# Designing a nanobody against an actinomycete acylphosphatase

The target, an acylphosphatase from Actinomycetes: MADQSADRPAPSRGCTTGRLLRVSGRVQGVFFRASTQSEAEDLSLTGWVRNTDQGDVEVLIGGQGPAVDALIRWCHRGPEKARVDHVDERGATDEELASLPASGFEIRR

The starting binder, a nanobody (VHH): QVQLVESGGGLVQAGGSLRLSCAASGSISNILVMGWYRQAPGKQRELVATIDFAGSTKYADSVKGRFTISRDNAKNTVYLQMNSLKPEDTAVYYCRHILAAPPGVIRYWGQGTQVTVSS

The two are predicted to dock like this:
Amino acid sequence: MADQSADRPAPSRGCTTGRLLRVSGRVQGVFFRASTQSEAEDLSLTGWVRNTDQGDVEVLIGGQGPAVDALIRWCHRGPEKARVDHVDERGATDEELASLPASGFEIRR
Amino acid sequence: QVQLVESGGGLVQAGGSLRLSCAASGSISNILVMGWYRQAPGKQRELVATIDFAGSTKYADSVKGRFTISRDNAKNTVYLQMNSLKPEDTAVYYCRHILAAPPGVIRYWGQGTQVTVSS
């Protein structure tokens, strides 16, 4: 694990890895977005999560690779009341990386 | 299994300093985030500071400029330097580590160390 002093500046958003997920199943109305936000904040990730009109949850995740991977694995399970059928995953586009919040993880419409 | 042991708490006068340490047992290879939380009587546990594996830090607004989180890779230890302490900093301070543990994460908490700041 890399040693870092507390007086180092924090990395800017969009620093290493960006991924977009589309999560399908019984995933709306089960606290998926709130739970994703909580997990992402614990993992020091930036990004957003939203419900889609098609009944899916869409998640844009930015941050350090291992932490991004951990959130993706969590999304395959989701919160207790969710039933996750599929997680479609791709690399974020340059526009999506530029659109990541500077900090924090947002719930969007 | 990982066991976290906090040390460095105690009684200190307002304006003073303390340094908390949190040592992890065994070898830890999959640490994602380390942090300090605190809980004052009658209040919810709150985040104080975190440091991720890349060294990025985050602080509660109430402690910015006064507290510094750091880590020692060789000892698997995280520190919280607390300067300019105030009575409202009085709380039990908890260390927490989050490790990757597919298919998810594991959160480890220490037992807590009391910090009491007298006026």

The site was mostly helical. One stretch of the target supplied the acidic E39, E41 and D42 and the hydrophobic L43, followed by S44 in a loop. Another supplied P66, A67, A70, R73, W74 and R77, with Q64 on a nearby strand. Residues are numbered sequentially along each chain, rather than by an antibody scheme.

In the starting nanobody, CDR1 residues L32 and V33 rested against target L43, with L32 also reaching P66. CDR2 residues F53 and A54 met target Q64. In CDR3, R96 formed a salt bridge with target D42, R107 paired with E39 and D42, I98 lay against D42, and P102 against R73.

All structures and binding effects here were predicted from computer models, not measured. Each round edited the best design so far and was compared with it.

## CDR3 and the helical face

Round 1 introduced I106P in CDR3, and predicted affinity was far lower. I106 had no steady contact with the target, yet the variant could not be placed with confidence. Proline restricts the backbone and lacks an amide hydrogen, so it may have distorted the loop beside binder R107. The edit was dropped.

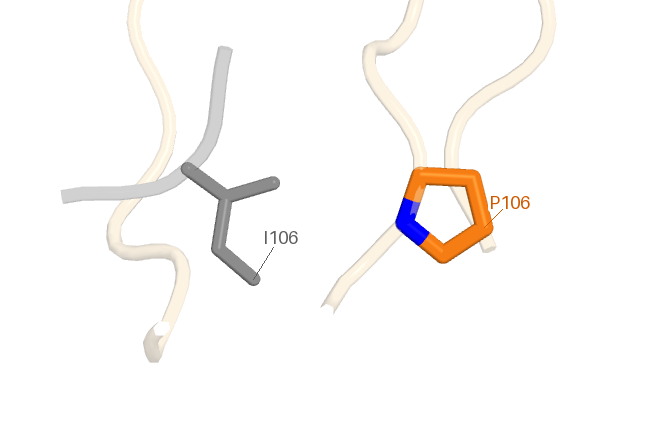
I106P, with the variant laid onto the earlier pose, the old side chain gray and the new one orange; target residues, blue in the close-ups, are too distant to appear here. Only one of the repeated predictions is pictured each time, with dashes for its possible hydrogen bonds; the discussion ignores those that don't recur across predictions.

Round 2 made Y59F/P103Y, and predicted affinity increased. CDR2 position 59 stayed clear of the target. In CDR3, P103 had only grazed target R73, W74 and R77, whereas Y103 settled against R77, a plausible pairing because aromatic rings stack well with arginine. The pose shifted, bringing binder V105 onto target L43 and taking P102 off R73. Both edits were carried forward.

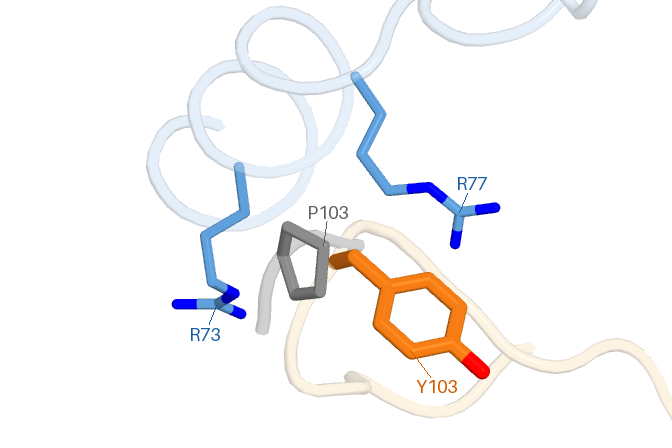
P103Y with target R73 and R77.

## The acidic patch around D42

Round 3, D52N/R107K, was predicted to destabilize the complex. In CDR2, D52 had brushed target S44 and Q64, and N52 brushed only Q64. K107 kept the salt bridges to target E39 and D42. Lysine offers fewer hydrogen-bonding geometries than arginine, but the loss could have come from either edit. Neither was kept.

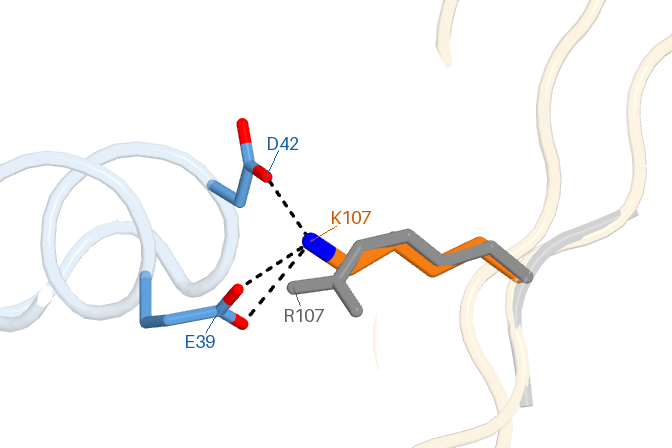
R107K with target E39 and D42, the old binder laid onto the new pose.

Round 4 tried R107N, and the modelled interaction became much weaker. No reliable pose emerged, and the edit was discarded. Short, neutral asparagine cannot reproduce arginine's salt bridges to target E39 and D42. Since lysine had preserved them, a long, positive side chain seemed necessary here.

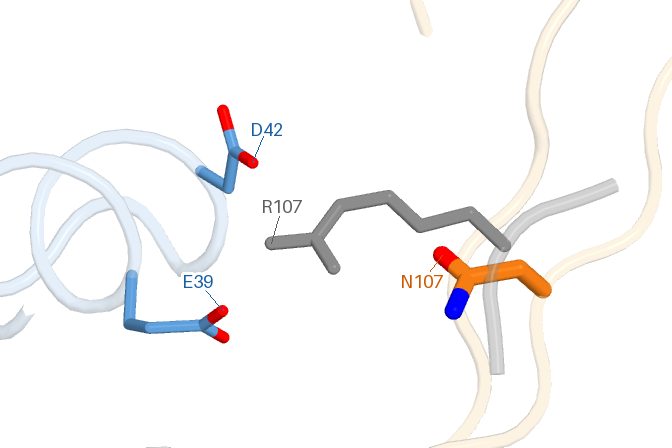
R107N with target E39 and D42.

With I98H in round 5, predicted affinity fell sharply. This CDR3 isoleucine had pressed against target D42, and with histidine the model found no dependable binding arrangement. A flat, polar ring may fit poorly in the space a branched hydrocarbon filled, even beside an acid. I98 stayed.

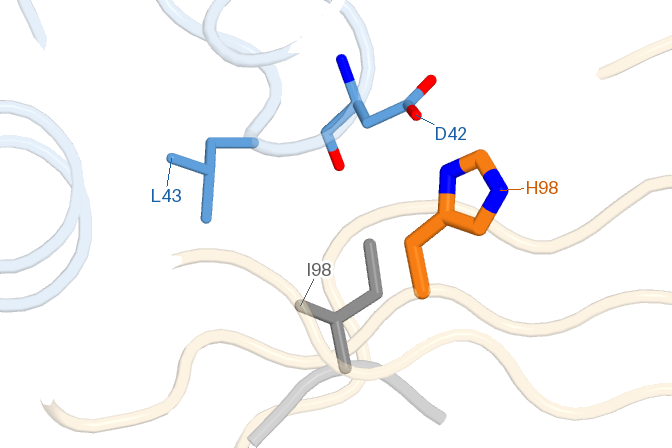
I98H with target D42 and L43.

Round 6 combined I98H/A101Y and was far inferior by the score. I98 had lain against target D42, and A101 in CDR3 had made a backbone hydrogen bond to target R73, but the variant's placement was again uncertain. I98H alone had been enough for such a loss, so little could be learned about Y101. Both edits were dropped.

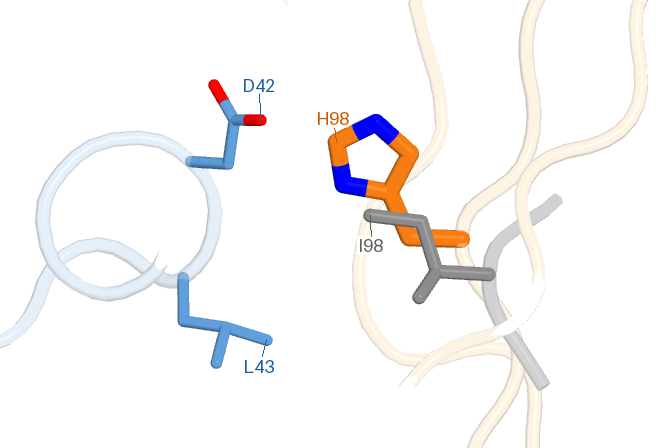
I98H, from the I98H/A101Y variant, with target D42 and L43.

## CDR2 and the edge at Q64 and P66

In round 7, A54W lowered predicted affinity. Alanine had sat against target Q64, while tryptophan covered Q64 and P66, and the pose shifted. The large ring may have gained its extra contact by pushing the binder out of a better position. A54 was retained.

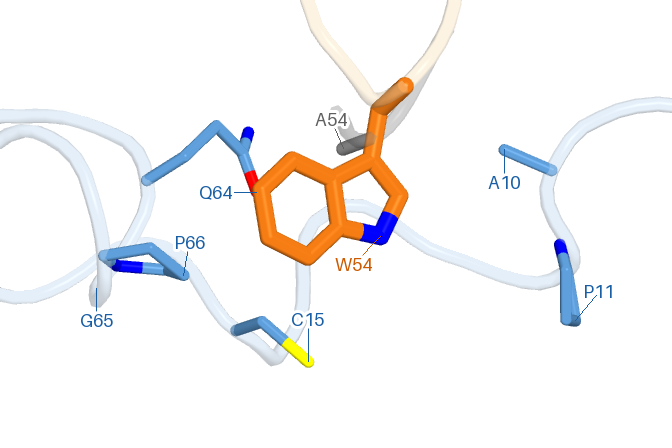
A54W with target Q64, G65 and P66, and nearby A10, P11 and C15.

The modelled interaction also weakened in round 8, with G55W/Y103N. G55 had no lasting target contact, whereas W55 reached R8 and P9 near the target's N terminus. N103 gave up tyrosine's close fit against target R77 and only skimmed R73, W74 and R77. The pose moved. Losing the ring at 103 was a plausible cause, though the edits were not separated, and neither was kept.

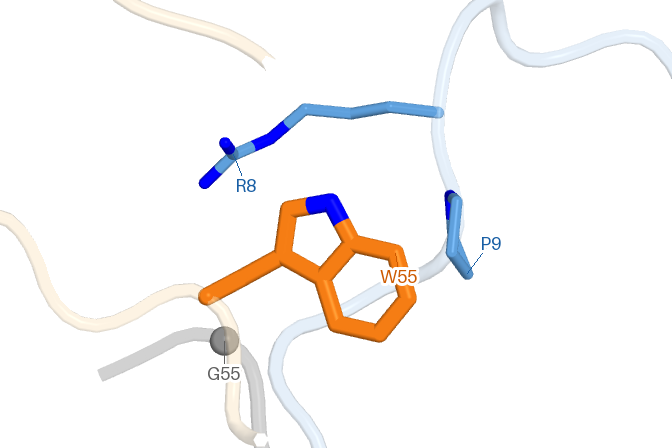
G55W with target R8 and P9.

Round 9 made F53I, which was predicted to stabilize the complex. Although F53 had met target Q64 at the start, it had no steady contact in the best design so far. I53 fitted against Q64 and P66, suggesting that a compact, branched side chain suited this edge better than a rigid ring. The edit was carried forward.

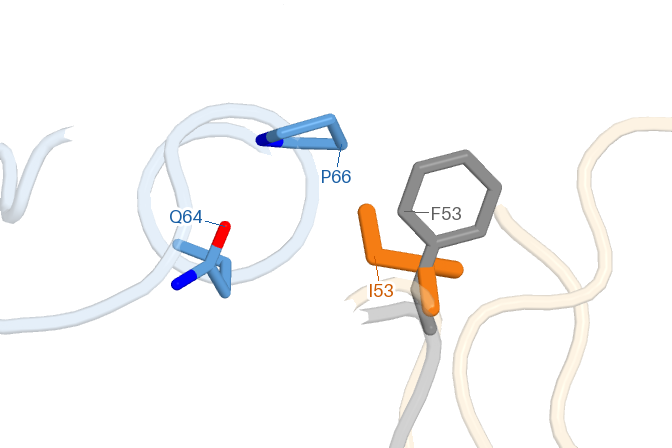
F53I with target Q64 and P66.

## The CDR3 tip and the CDR2 periphery

Round 10, G104M in CDR3, left predicted affinity about the same. Glycine had lightly touched target A70, R73 and W74, and methionine lightly touched R77. In a shifted pose, binder Y103 gained contact with target R73 and H76, while I98 left D42 and A101 lost its backbone hydrogen bond to R73. Gains and losses apparently cancelled, and G104 stayed.

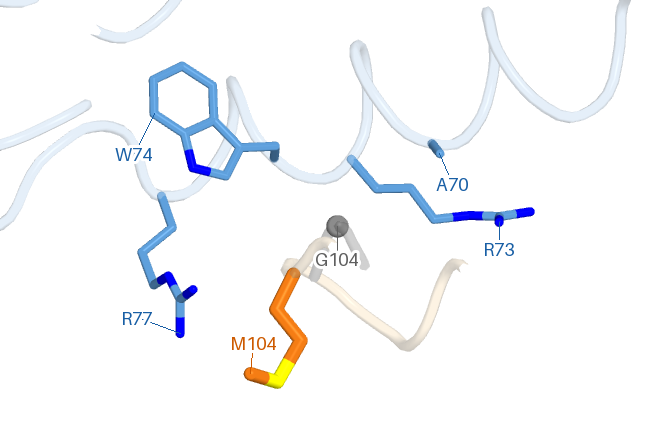
G104M with target A70, R73, W74 and R77.

Round 11 restored tyrosine with F59Y, and the modelled interaction was essentially unchanged. Neither ring engaged the target. This suggested that the gain in round 2 had come mainly from P103Y. F59 remained in place.

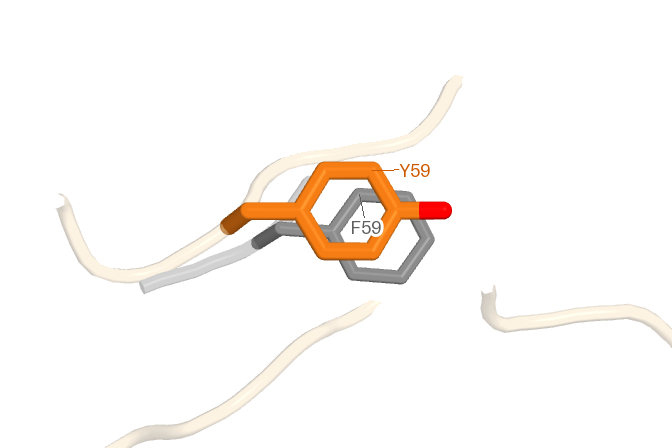
F59Y, with no target residue near enough to be drawn.

G55K, in round 12, was roughly level by the score. Like glycine, lysine made no steady target contact, so its charge presumably faced solvent. The edit was not adopted.

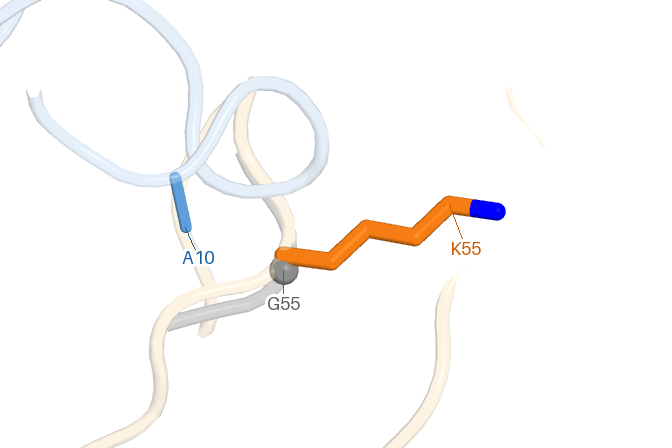
G55K with target A10.

In round 13, A100P raised predicted affinity. Both residues only grazed target R73, so the contacts did not explain the gain. Proline may have held this part of CDR3 in a shape suited to binding. P100 joined the best design so far.

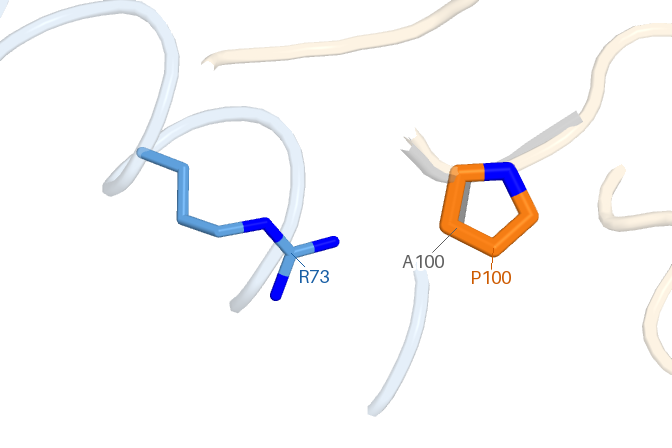
A100P with target R73.

Round 14 paired A54F/P100T and was predicted to destabilize the complex severely. F54 extended alanine's contact with target Q64 to P66, as tryptophan had, while T100 remained at the fringe of R73. Crowding at 54, a looser CDR3, or both could have been responsible. The pair was discarded.

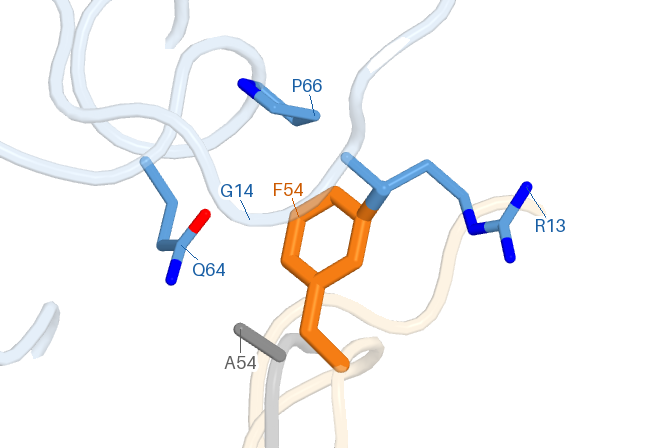
A54F with target Q64 and P66, and nearby R13 and G14.

Round 15 reversed an earlier edit with Y103P, and predicted affinity dropped steeply. Proline lost the contact with target R77 and merely brushed R73 and W74. The pose shifted, and binder V105 came away from target L43. Made alone, this edit gave the clearest evidence for Y103, which was retained.

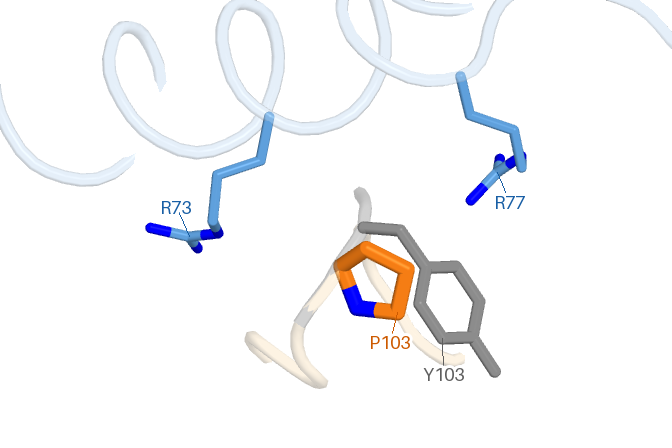
Y103P with target R73 and R77.

## CDR1, CDR3 and the surface around L43

After V33N/G104L in round 16, the modelled interaction was far weaker. In CDR1, N33 exchanged valine's hydrophobic contact with target L43 for a hydrogen bond to S44. L104 lost glycine's faint contacts with A70, R73 and W74. Methionine had been tolerated at 104, which cast suspicion on V33N, but leucine branches and might have behaved differently. Neither edit was kept.

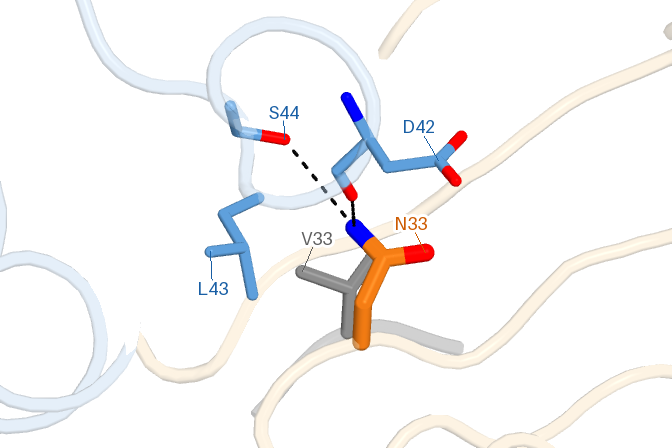
V33N with target D42, L43 and S44.

Round 17 brought A101N/V105S, and predicted affinity was higher. N101 preserved the backbone hydrogen bond to target R73. S105 gave up valine's close contact with L43 and only skimmed E39, L43 and A70. Elsewhere, binder G104 gained a backbone hydrogen bond to R73 and R107 added close contact with D42, while L32 left L43. CDR3 may have settled more favorably against the helices, though neither edit could be credited alone. Both were carried forward.

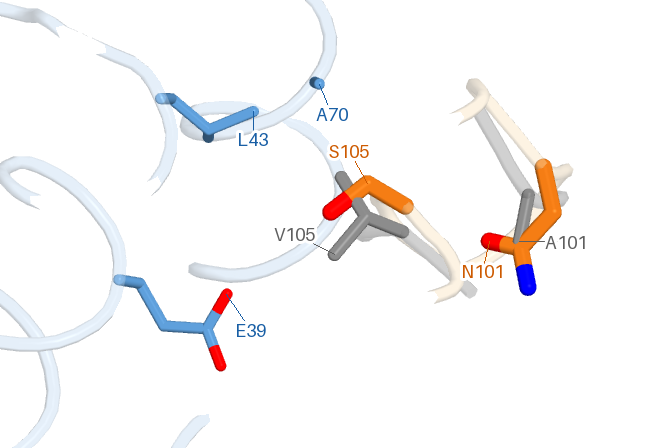
V105S and A101N with target E39, L43 and A70.

Round 18, L32E/I98V, greatly decreased predicted affinity. L32 had rested on target P66 and I98 on D42, but the variant had no trustworthy pose. Glutamate put a charge by a nonpolar patch, and valine shortened a side chain already sensitive to replacement. Either could have mattered, and both were dropped.

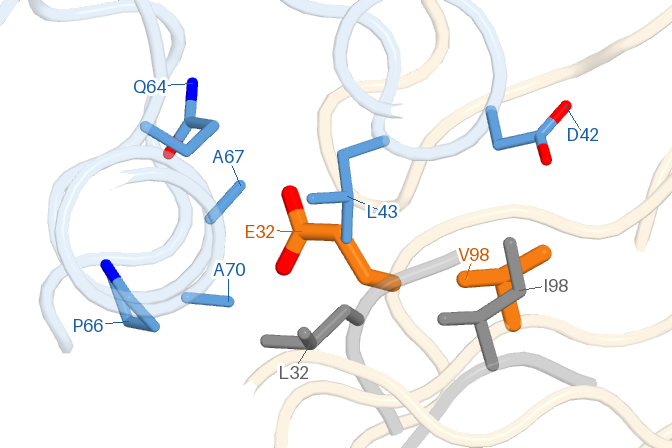
L32E and I98V with target D42, L43, Q64, P66, A67 and A70.

Round 19 tried L32Y, and the result was much inferior by the score. Where leucine had met target P66, tyrosine covered L43, P66 and A70 and hydrogen-bonded to R73. However, binder K58 in CDR2 lost its hydrogen bond to the backbone of target E41. The ring may have disturbed the wider fit, although the contacts did not clearly account for so large a loss. L32 stayed.

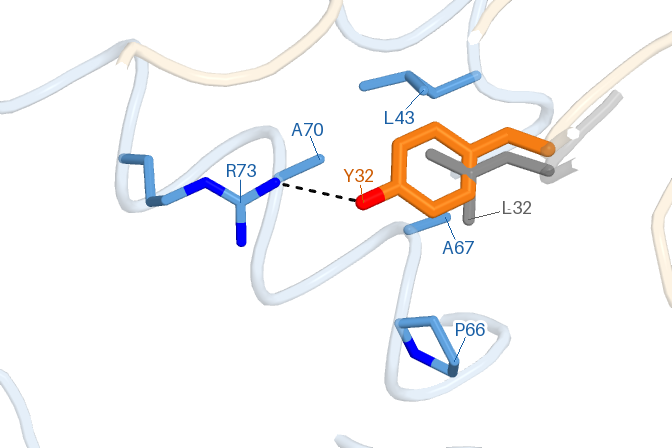
L32Y with target L43, P66, A67, A70 and R73.

## The resulting design

The best design overall came from round 17 and carried F53I/Y59F/A100P/A101N/P103Y/V105S. Its predicted affinity was far higher than that of the starting nanobody, and its interface was modelled with confidence.

Its sequence: QVQLVESGGGLVQAGGSLRLSCAASGSISNILVMGWYRQAPGKQRELVATIDIAGSTKFADSVKGRFTISRDNAKNTVYLQMNSLKPEDTAVYYCRHILPNPYGSIRYWGQGTQVTVSS

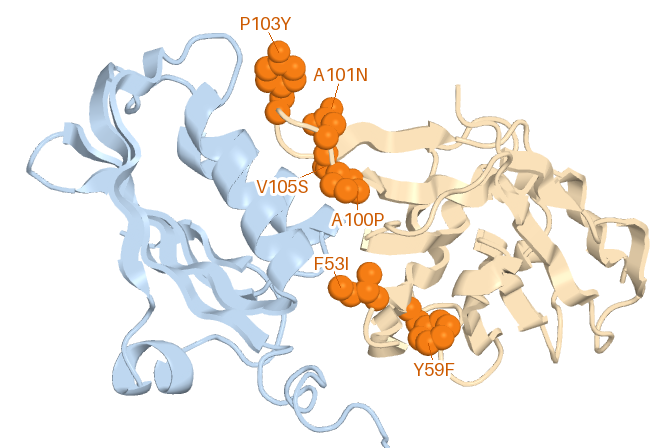
The whole final complex, with the target pale blue, the binder pale orange and the side chains that differ from the start as orange spheres.

## What this target wants from a binder

At the target's acidic patch, the predictions favored long, positive side chains: binder R107 paired with E39 and D42, with isoleucine at 98 alongside. R96 also bridged to D42, and K58 bonded to the backbone of E41, though neither was varied.

Along the target's other helical stretch, they favored tyrosine at binder position 103 against R77, proline at 100, and backbone hydrogen bonds from 101 and 104 to R73. N101 and S105 were favored as a pair.

Around target L43, Q64 and P66, the preference was for modest aliphatic side chains: binder L32 and I53 on P66, V33 on L43, and A54 on Q64. Positions 55 and 59 tolerated lysine and tyrosine, respectively, without benefit.

The predictions argued against removing the charge at binder position 107, placing histidine at 98 or proline at 106, and losing the aromatic ring at 103. They also disfavored large rings at 32 and 54, where added contacts came with weaker modelled binding.